Minibinder designs against glutathione S-transferase from Aquabacterium sp.

Target sequence: MNPKGYVPALEMEDGAILTEGPAIVQYLGDRKPDSGLVPPAGTSARYRLQEWLNFVSTEFHKQYSPLFNPSVPPEIKKIFAGNLERRYSWVAKTLEKQPFLMGAHFTAVDAYLFTVTNWARTVQFDLSMWPVIVDYQKRIANRPAVQKAFAAEGVKA

Starting binder: QKSFEDKEDFEMFKIVAMELFSGSSSLSEDDKELVKEIVSIAKSAFGASEERLKSFVEAIKSVINQ

Predicted complex (target, then binder):
């Protein structure tokens, strides 16, 4: 087993922004299984985590990207904002039933969804329509580890 | 434009890194090796500046020393 070969392989896969993020956080979770950030590899729960990671990547991350581009016409931005609206409505149903995407406990995919929900402020997308999403954001922002991650950069959670 | 996305990927990575150690009161030898690897990934995969790396290391230490 070669831990150093693991890192270069992730860097060489390209798609660095989306593919590397979800792969890197799973690698980290596997290095400290007691953290509970990812379920054990090869389990049904790990496949559920991967399902959520892929969903956040395609249905949120990819849908936000055009909204940051000033060259995209407003009518086109409305289409992507509409996609986000439908996906936030869908995810809200899950978060009405449980405090985190995988259930009772914070996992790596909550770090991902939380991060992308913070983009709403930047692109002037109104999250107040989904109080359960806003409560989810507050719940994660109040975690000590999250506060320390943001304090180290001087960035608001 | 790409720099904003790089920051966002780094933010998810930082949150996970801090959560890894949030229940720890001290570093095992495996934990110390993992911290070194996390710093290396921050530099190589996310292009973190020396200033961001310093802040990041200090944040990890503060979580561990809680």
């Amino acid at each position: 087993m070669n831990p150093k070969g693991y890192v270069p392989a992730l860097e060489m896969e390209d798609g660095a922004i989306l593919t590397e993020g979800p792969a890197i956080v799973q690698y980290l979770g596997d290095r400290k299984p007691d953290s509970g950030l990812v379920p054990p590899a090869g389990t049904s729960a790990r496949y559920r985590l991967q399902e959520w990671l892929n969903f956040v990547s395609t249905e949120f991350h990819k849908q936000y990207s055009p909204l940051f581009n000033p060259s995209v016409p407003p009518e086109i931005k409305k289409i992507f904002a509409g996609n986000l609206e439908r996906r936030y409505s869908w995810v809200a149903k899950t978060l009405e039933k449980q405090p985190f995407l995988m259930g009772a406990h914070f996992t790596a995919v909550d770090a991902y969804l939380f991060t992308v929900t913070n983009w709403a402020r930047t692109v002037q997308f109104d999250l107040s329509m989904w109080p359960v999403i806003v409560d989810y954001q507050k719940r994660i922002a109040n975690r000590p580890a999250v506060q320390k991650a943001f304090a180290a950069e001087g960035v608001k959670a | 434009q790409k720099s904003f996305e790089d920051k966002e990927d780094f933010e998810m990575f930082k949150i996970v890194a801090m959560e890894l150690f949030s229940g720890s009161s001290s570093l095992s030898e495996d934990d110390k090796e993992l911290v070194k690897e996390i710093v290396s990934i921050a530099k190589s995969a996310f292009g973190a500046s020396e200033e961001r790396l310093k802040s990041f290391v200090e944040a990890i230490k503060s979580v561990i020393n809680q």

Every structure and every effect on binding described here comes from computation, not experiment.

Design 1. With p.Asp9Tyr and p.Val63Ile installed, the binder is predicted to match the starting design. In helix 1, Asp9 only grazes target His61, whereas Tyr9 hydrogen-bonds to target Glu20 and lies against Gly21, Pro22, His61 and Tyr112. In helix 3, Ile63 keeps target Lys148 and adds Ala145. The extra contacts bring no evident benefit, and neither replacement is kept.

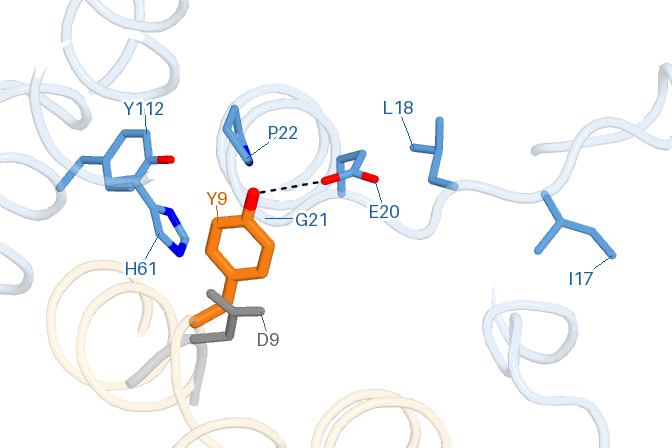
Binder p.Asp9Tyr near target Glu20, Pro22, His61 and Tyr112, with the old side chain gray, the new one orange and target residues blue. Here and below, any dashes link polar atoms that lie close in one sampled model; the text goes by what most predictions agree on, which may be fewer bonds.

Design 2. Given p.Glu8Leu, p.Glu11Arg and p.Met18Ile, all in helix 1, the variant is expected to surpass the starting design. Leu8 trades a hydrogen bond to target Trp119 for packing against Tyr112, Thr115, Val116 and Trp119, a largely nonpolar patch. Arg11 turns a like-charge approach to target Glu153 into a salt bridge, while binder Arg52 loses its own. Ile18 keeps target Ala145 and Ala149. Credit cannot be divided, and all three enter the running best.

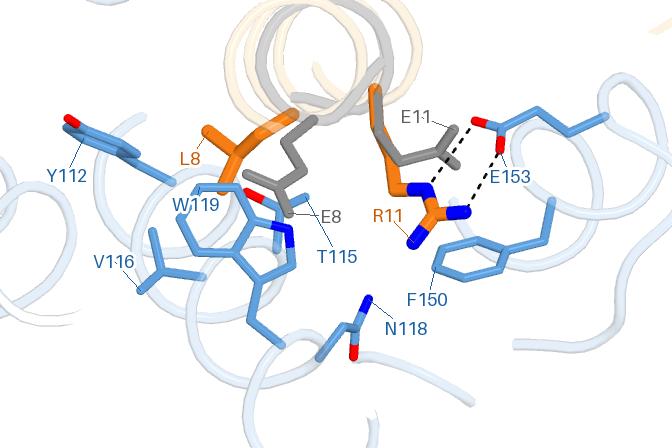
Binder p.Glu8Leu and p.Glu11Arg near target Tyr112, Val116, Trp119 and Glu153.

Design 3. Per the model, binding after p.Ala17Gly and p.Phe21Trp moves neither up nor down from the running best. Both sit in helix 1. Gly17 skims target Leu28 as alanine does, and the larger ring of Trp21 finds only the same partner, target Lys32. Neither is kept.

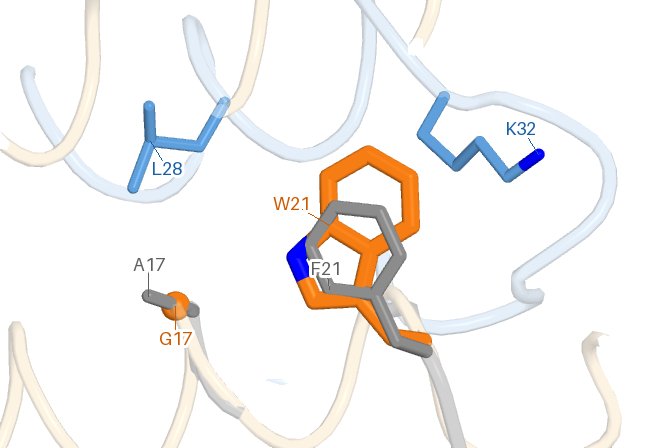
Binder p.Phe21Trp and p.Ala17Gly beside target Leu28 and Lys32.

Design 4. Flag on p.Glu5Lys and p.Glu19Leu in helix 1: predicted affinity loss against the running best. Lys5 exchanges a hydrogen bond to target Ser65 for a salt bridge to Glu20 and contact with His61. Leu19 still rests on target Leu37, Phe106 and Ala145 but cannot pair with Arg143. That missing charge is a plausible cause, and both replacements are dropped.

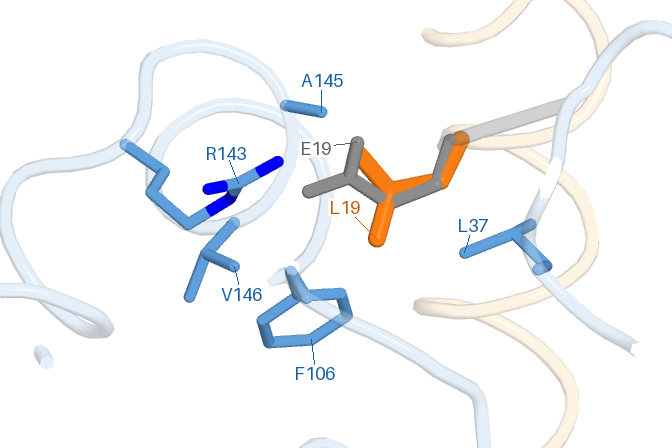
Binder p.Glu19Leu near target Leu37, Phe106, Arg143 and Ala145.

Design 5. Under p.Arg11Glu and p.Glu19Asp, the modelled interaction is about as strong as in the running best. The shorter Asp19 loses target Phe106 but keeps the Arg143 salt bridge, suggesting that charge matters more than reach. Glu11 gives up target Phe150 and Glu153, but binder Arg52 pairs with Glu153 again, perhaps compensating. The running best stands.

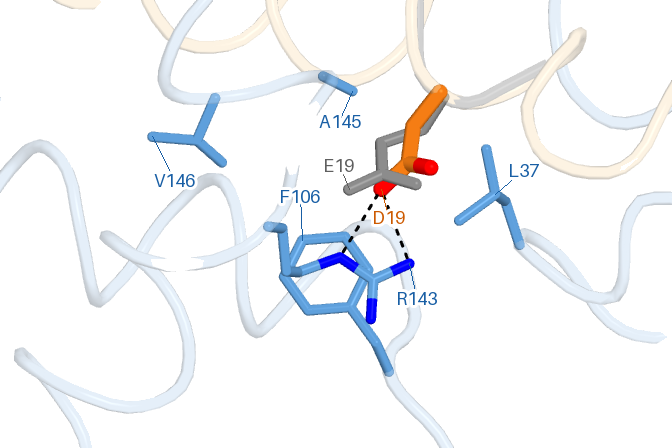
Binder p.Glu19Asp near target Leu37, Phe106 and Arg143.

Design 6. Assessed p.Asp6Tyr and p.Arg11Lys; the binder is predicted to perform like the running best. In helix 1, Asp6 has no lasting partner, while its tyrosine replacement reaches target Tyr6 and Pro8. Lys11 keeps target Thr115 and Phe150 without bridging to Glu153, so that bridge again looks dispensable. Neither is kept.

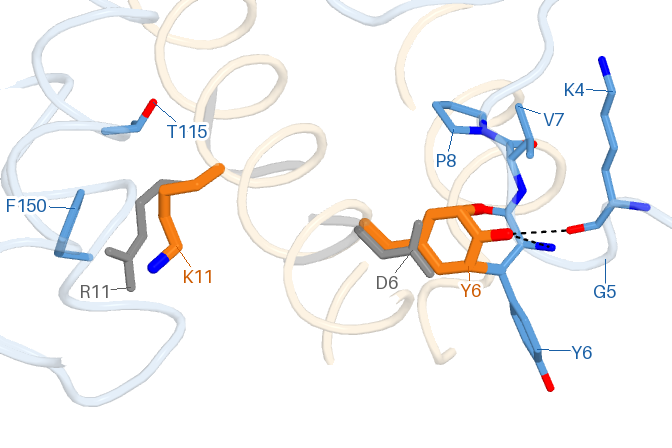
Binder p.Arg11Lys and p.Asp6Tyr near target Tyr6, Pro8, Thr115 and Phe150.

Design 7. With p.Glu19Tyr and p.Leu34Asp installed, the binder is predicted to be far inferior to the running best. Tyr19 preserves the packing but, like leucine, forfeits the salt bridge to target Arg143. In helix 2, Asp34 swaps packing on target Arg31 and Lys32 for a salt bridge to Arg31. Binder Leu8 also loses target Tyr112, Thr115 and Val116, suggesting a wider disturbance. Both are dropped.

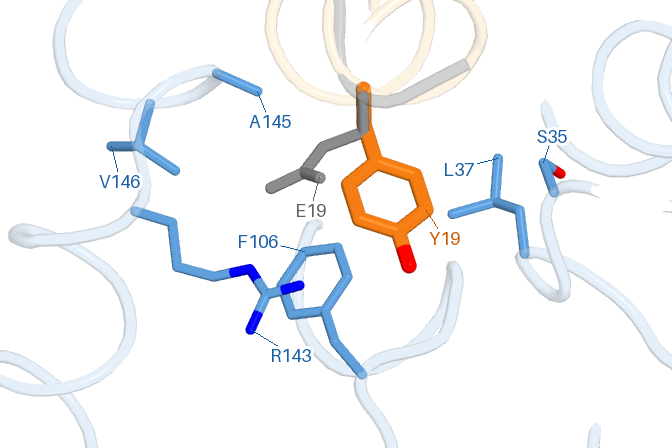
Binder p.Glu19Tyr near target Leu37, Phe106 and Arg143.

Design 8. Given p.Asp9Tyr and p.Ser44Lys, the variant is expected to bind better than the running best. Tyr9 converts glancing contacts into packing against target Pro8, Gly21, Pro22, His61 and Tyr112. In helix 2, Ser44 brushes target Ala9, while Lys44 has no stable partner. The ring seems the likelier contributor, but it brings no gain in design 1, so any benefit may depend on the accompanying residues. Both are carried forward.

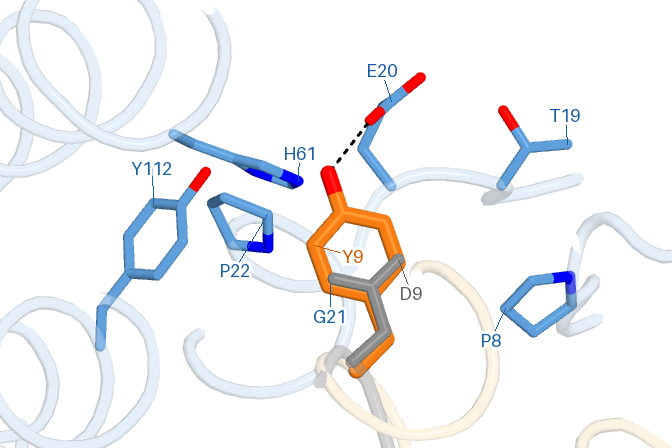
Binder p.Asp9Tyr near target Pro8, Gly21, Pro22, His61 and Tyr112.

Design 9. Per the model, binding after p.Leu8Glu and p.Ala59Phe falls far below the running best. Glu8 retains target Trp119 but loses Tyr112, Thr115 and Val116, as might be expected of a charge on a nonpolar patch. In helix 3, Phe59 adds bulk yet touches only target Lys148, as alanine does. Either could contribute, and both are dropped.

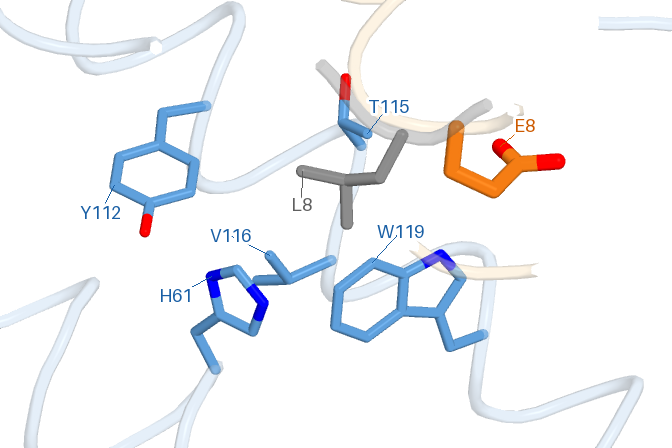
Binder p.Leu8Glu near target Tyr112, Thr115, Val116 and Trp119.

Design 10. Flag on p.Phe4Tyr and p.Phe13Arg in helix 1: large predicted affinity loss against the running best. Tyr4 keeps target Phe68 and Trp119. Arg13 retains target Ile24 but loses Leu28, and binder Tyr9 slips off target Pro22 and Tyr112. Putting a charge against aliphatic side chains is the likelier problem. Neither is kept.

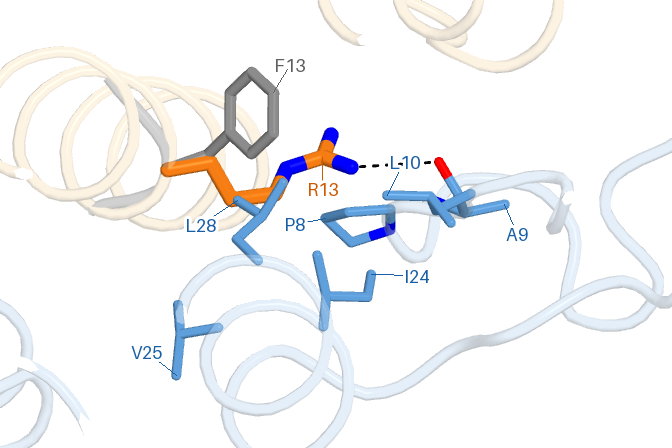
Binder p.Phe13Arg near target Ile24, Val25 and Leu28.

Design 11. Due to p.Leu8Glu, p.Lys14Leu and p.Ala59Phe, the modelled interaction is weaker than in the running best. Glu8 again contacts only target Trp119, now with a hydrogen bond, and Phe59 stays on target Lys148. In helix 1, Leu14 trades a salt bridge to target Glu153 for contact with Ala149, and binder Arg52 takes up the bridge. The loss is milder than in design 9, so Leu14 may soften it, but all three are dropped.

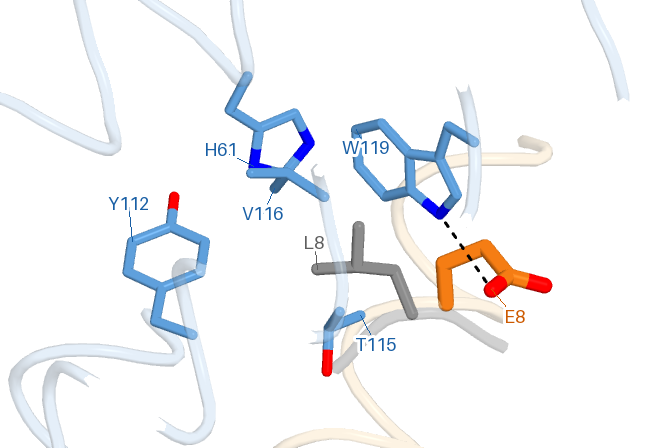
Binder p.Leu8Glu near target His61, Tyr112, Val116 and Trp119.

Design 12. Assessed p.Phe4Pro and p.Glu5Asp; the binder is predicted to outperform the running best. Pro4 keeps target Phe68 and Trp119 with a smaller ring, and proline is often comfortable at the start of a helix. Asp5 retains a hydrogen bond to target His61, loses the one to Ser65 and gains a salt bridge to Lys62. Either may help, and both are carried forward.

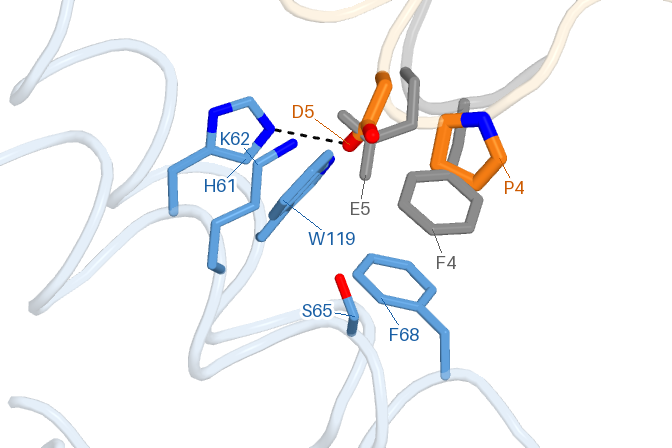
Binder p.Glu5Asp and p.Phe4Pro near target His61, Lys62, Phe68 and Trp119.

Design 13. With p.Ile41Ala and p.Ala59Leu installed, predicted binding is much poorer than for the running best. Ala41 in helix 2 still touches target Leu10, and Leu59 still touches target Lys148, so these contacts do not explain the drop. Binder Tyr9 loses target Pro22 and binder Val16 loses target Ala108, possibly because the size changes shift the helices. Both are dropped.

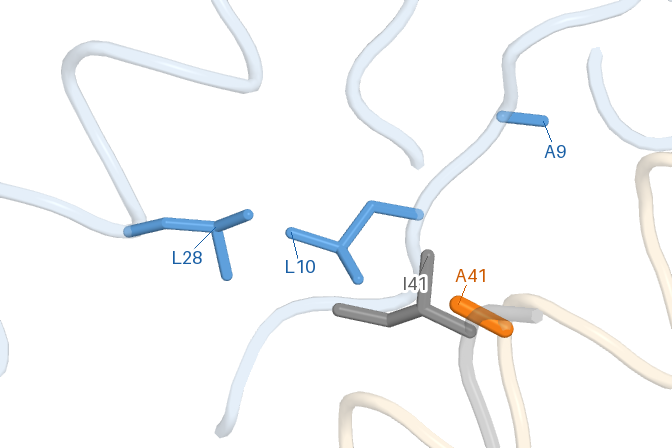
Binder p.Ile41Ala near target Ala9, Leu10 and Leu28.

Design 14. Given p.Leu8Phe, p.Phe13Lys and p.Leu34Met, the variant is expected to fall far short of the running best. Phe8 keeps target Thr115 and Trp119 but loses His61, Tyr112 and Val116, suggesting that shape matters as well as hydrophobicity. Lys13, like arginine, loses target Leu28. Met34 preserves contact with target Arg31 and Lys32, making it the least likely cause. None is kept.

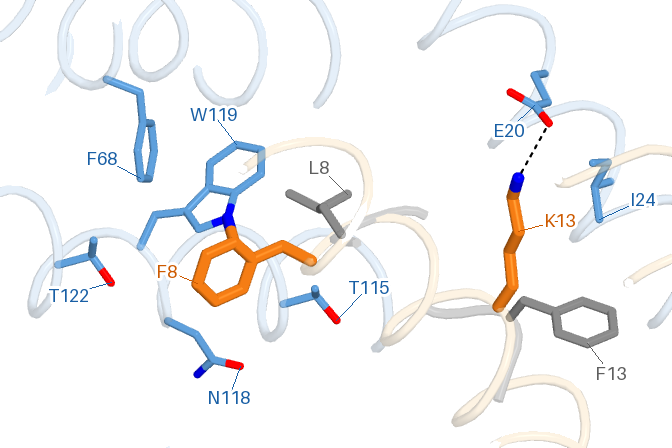
Binder p.Leu8Phe and p.Phe13Lys near target Ile24, Thr115 and Trp119.

Design 15. Per the model, binding after p.Leu8Gly, p.Ile15Arg and p.Ile41Phe moves sharply downward from the running best. Gly8, lacking a side chain, only skims target Thr115 and Trp119. In helix 1, Arg15 keeps target Phe114 but exchanges Ala111 and Val146 for hydrogen bonds to Thr115 and Asn118. Phe41 adds target Ile24 to Leu10. These gains apparently cannot offset the lost nonpolar packing, and all three are dropped.

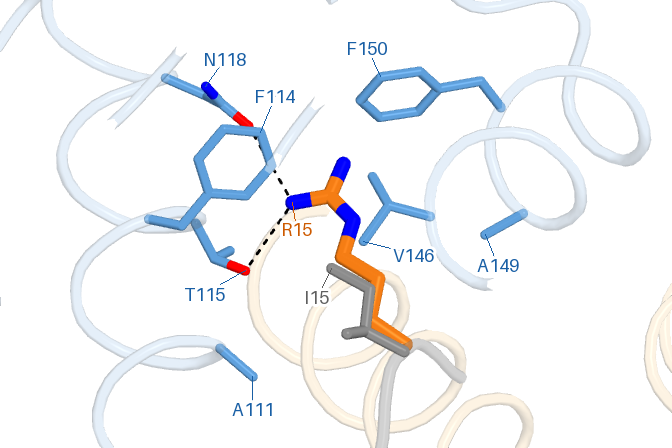
Binder p.Ile15Arg near target Ala111, Phe114, Thr115, Asn118 and Val146.

Design 16. Flag on p.Met12Leu, p.Ile18Ser and p.Glu37Lys: steep predicted affinity loss against the running best. In helix 1, Leu12 swaps target Gly21 for Ala111, while Ser18 gains a hydrogen bond to the backbone of target Ala145 but loses Lys148 and Ala149. In helix 2, Lys37 reaches the backbone of target Glu11 but forfeits the Tyr27 hydrogen bond and Arg31 salt bridge. No single cause can be isolated, and none is kept.

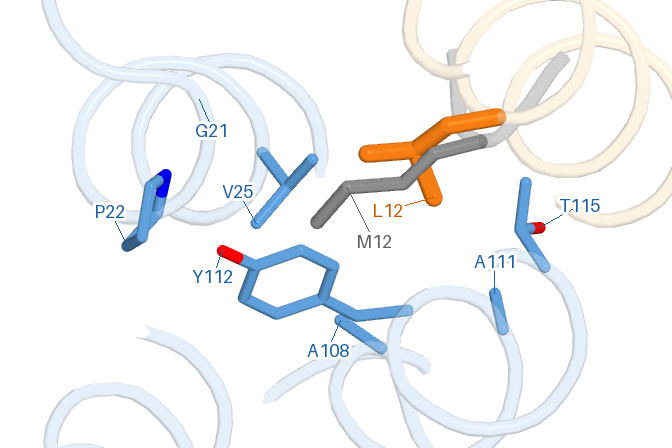
Binder p.Met12Leu near target Gly21, Val25, Ala111 and Tyr112.

Design 17. Under p.Asp6Asn and p.Met12Trp, the modelled interaction is essentially level with the running best. Asp6 grazes target Val7 and Pro8, and Asn6 has no regular partner. Trp12 keeps target Gly21, Val25 and Tyr112, adds Pro22, Leu53 and Ala111, and hydrogen-bonds to the Ala108 backbone. Binder Tyr9 loses target Pro22, however. The site seems to accommodate a large ring without rewarding it, and neither is kept.

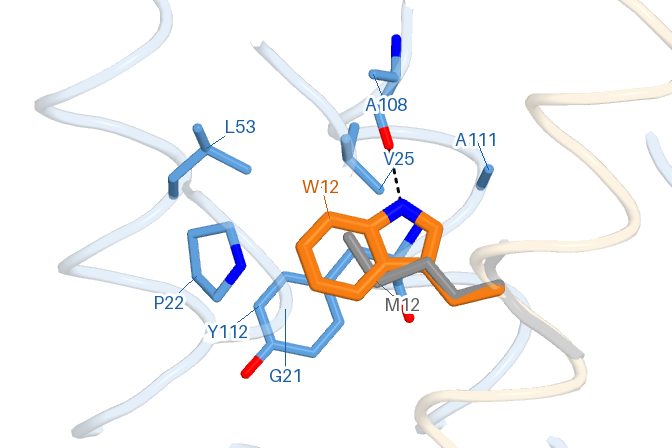
Binder p.Met12Trp near target Pro22, Val25, Leu53, Ala108 and Tyr112.

Design 18. Assessed p.Arg11Ala, p.Leu34Gln and p.Ala45Asp; the binder is predicted to underperform the running best by a wide margin. Ala11 keeps target Phe150 but loses Thr115, Asn118 and Glu153. Gln34 loses target Lys32 and only brushes Arg31. In helix 2, Asp45 makes closer contact with target Leu10 and Glu11 than alanine does, including a backbone hydrogen bond, but brings like charges together. Earlier tolerance at binder position 11 suggests that the lost Glu153 bridge is not the whole cause. All three are dropped.

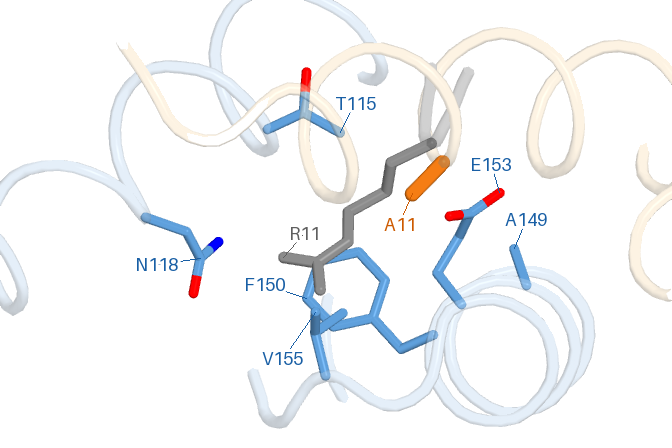
Binder p.Arg11Ala near target Thr115, Asn118, Phe150 and Glu153.

The best overall is design 12, predicted to bind far better than the start, with a confidently modelled interface. It carries p.Phe4Pro, p.Glu5Asp, p.Glu8Leu, p.Asp9Tyr, p.Glu11Arg, p.Met18Ile and p.Ser44Lys.

Final binder: QKSPDDKLYFRMFKIVAIELFSGSSSLSEDDKELVKEIVSIAKKAFGASEERLKSFVEAIKSVINQ

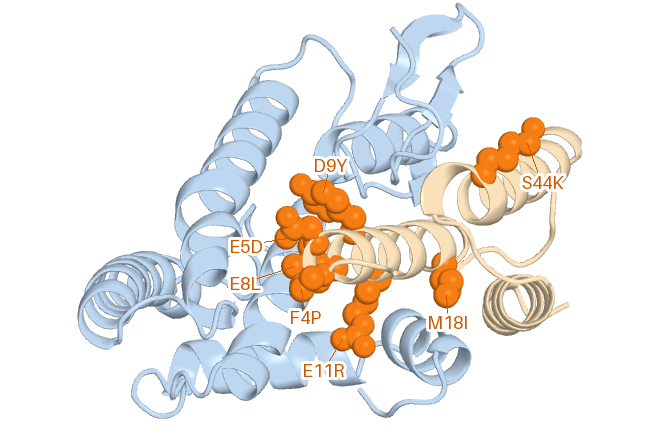
The final complex, with the target pale blue, the binder pale orange and side chains that differ from the start as orange spheres.

The predictions favor a binder whose first helix presents a nonpolar face to the target, though each preference is inferred from replacements made in groups. Binder position 8 suits leucine, against target Tyr112, Val116 and Trp119, and position 9 suits tyrosine, against target Pro22 and His61. Phe13 covers target Ile24 and Leu28, Ile15 meets target Ala111, Phe114 and Val146, and Ile18 lies on target Ala145 and Ala149. Position 12 accepts methionine or tryptophan.

Around this face, the predictions favor acidic binder residues at position 19 for target Arg143, at 37 for target Arg31, and at 5, following Pro4, for target Lys62. Binder position 11 tolerates long side chains of either charge. They disfavor designs with a charge at binder positions 8, 13 or 15, glycine or phenylalanine at 8, a polar residue at 18 or 34, a bulky one at 59, a change of size at 41, or an acid at 45 beside target Glu11.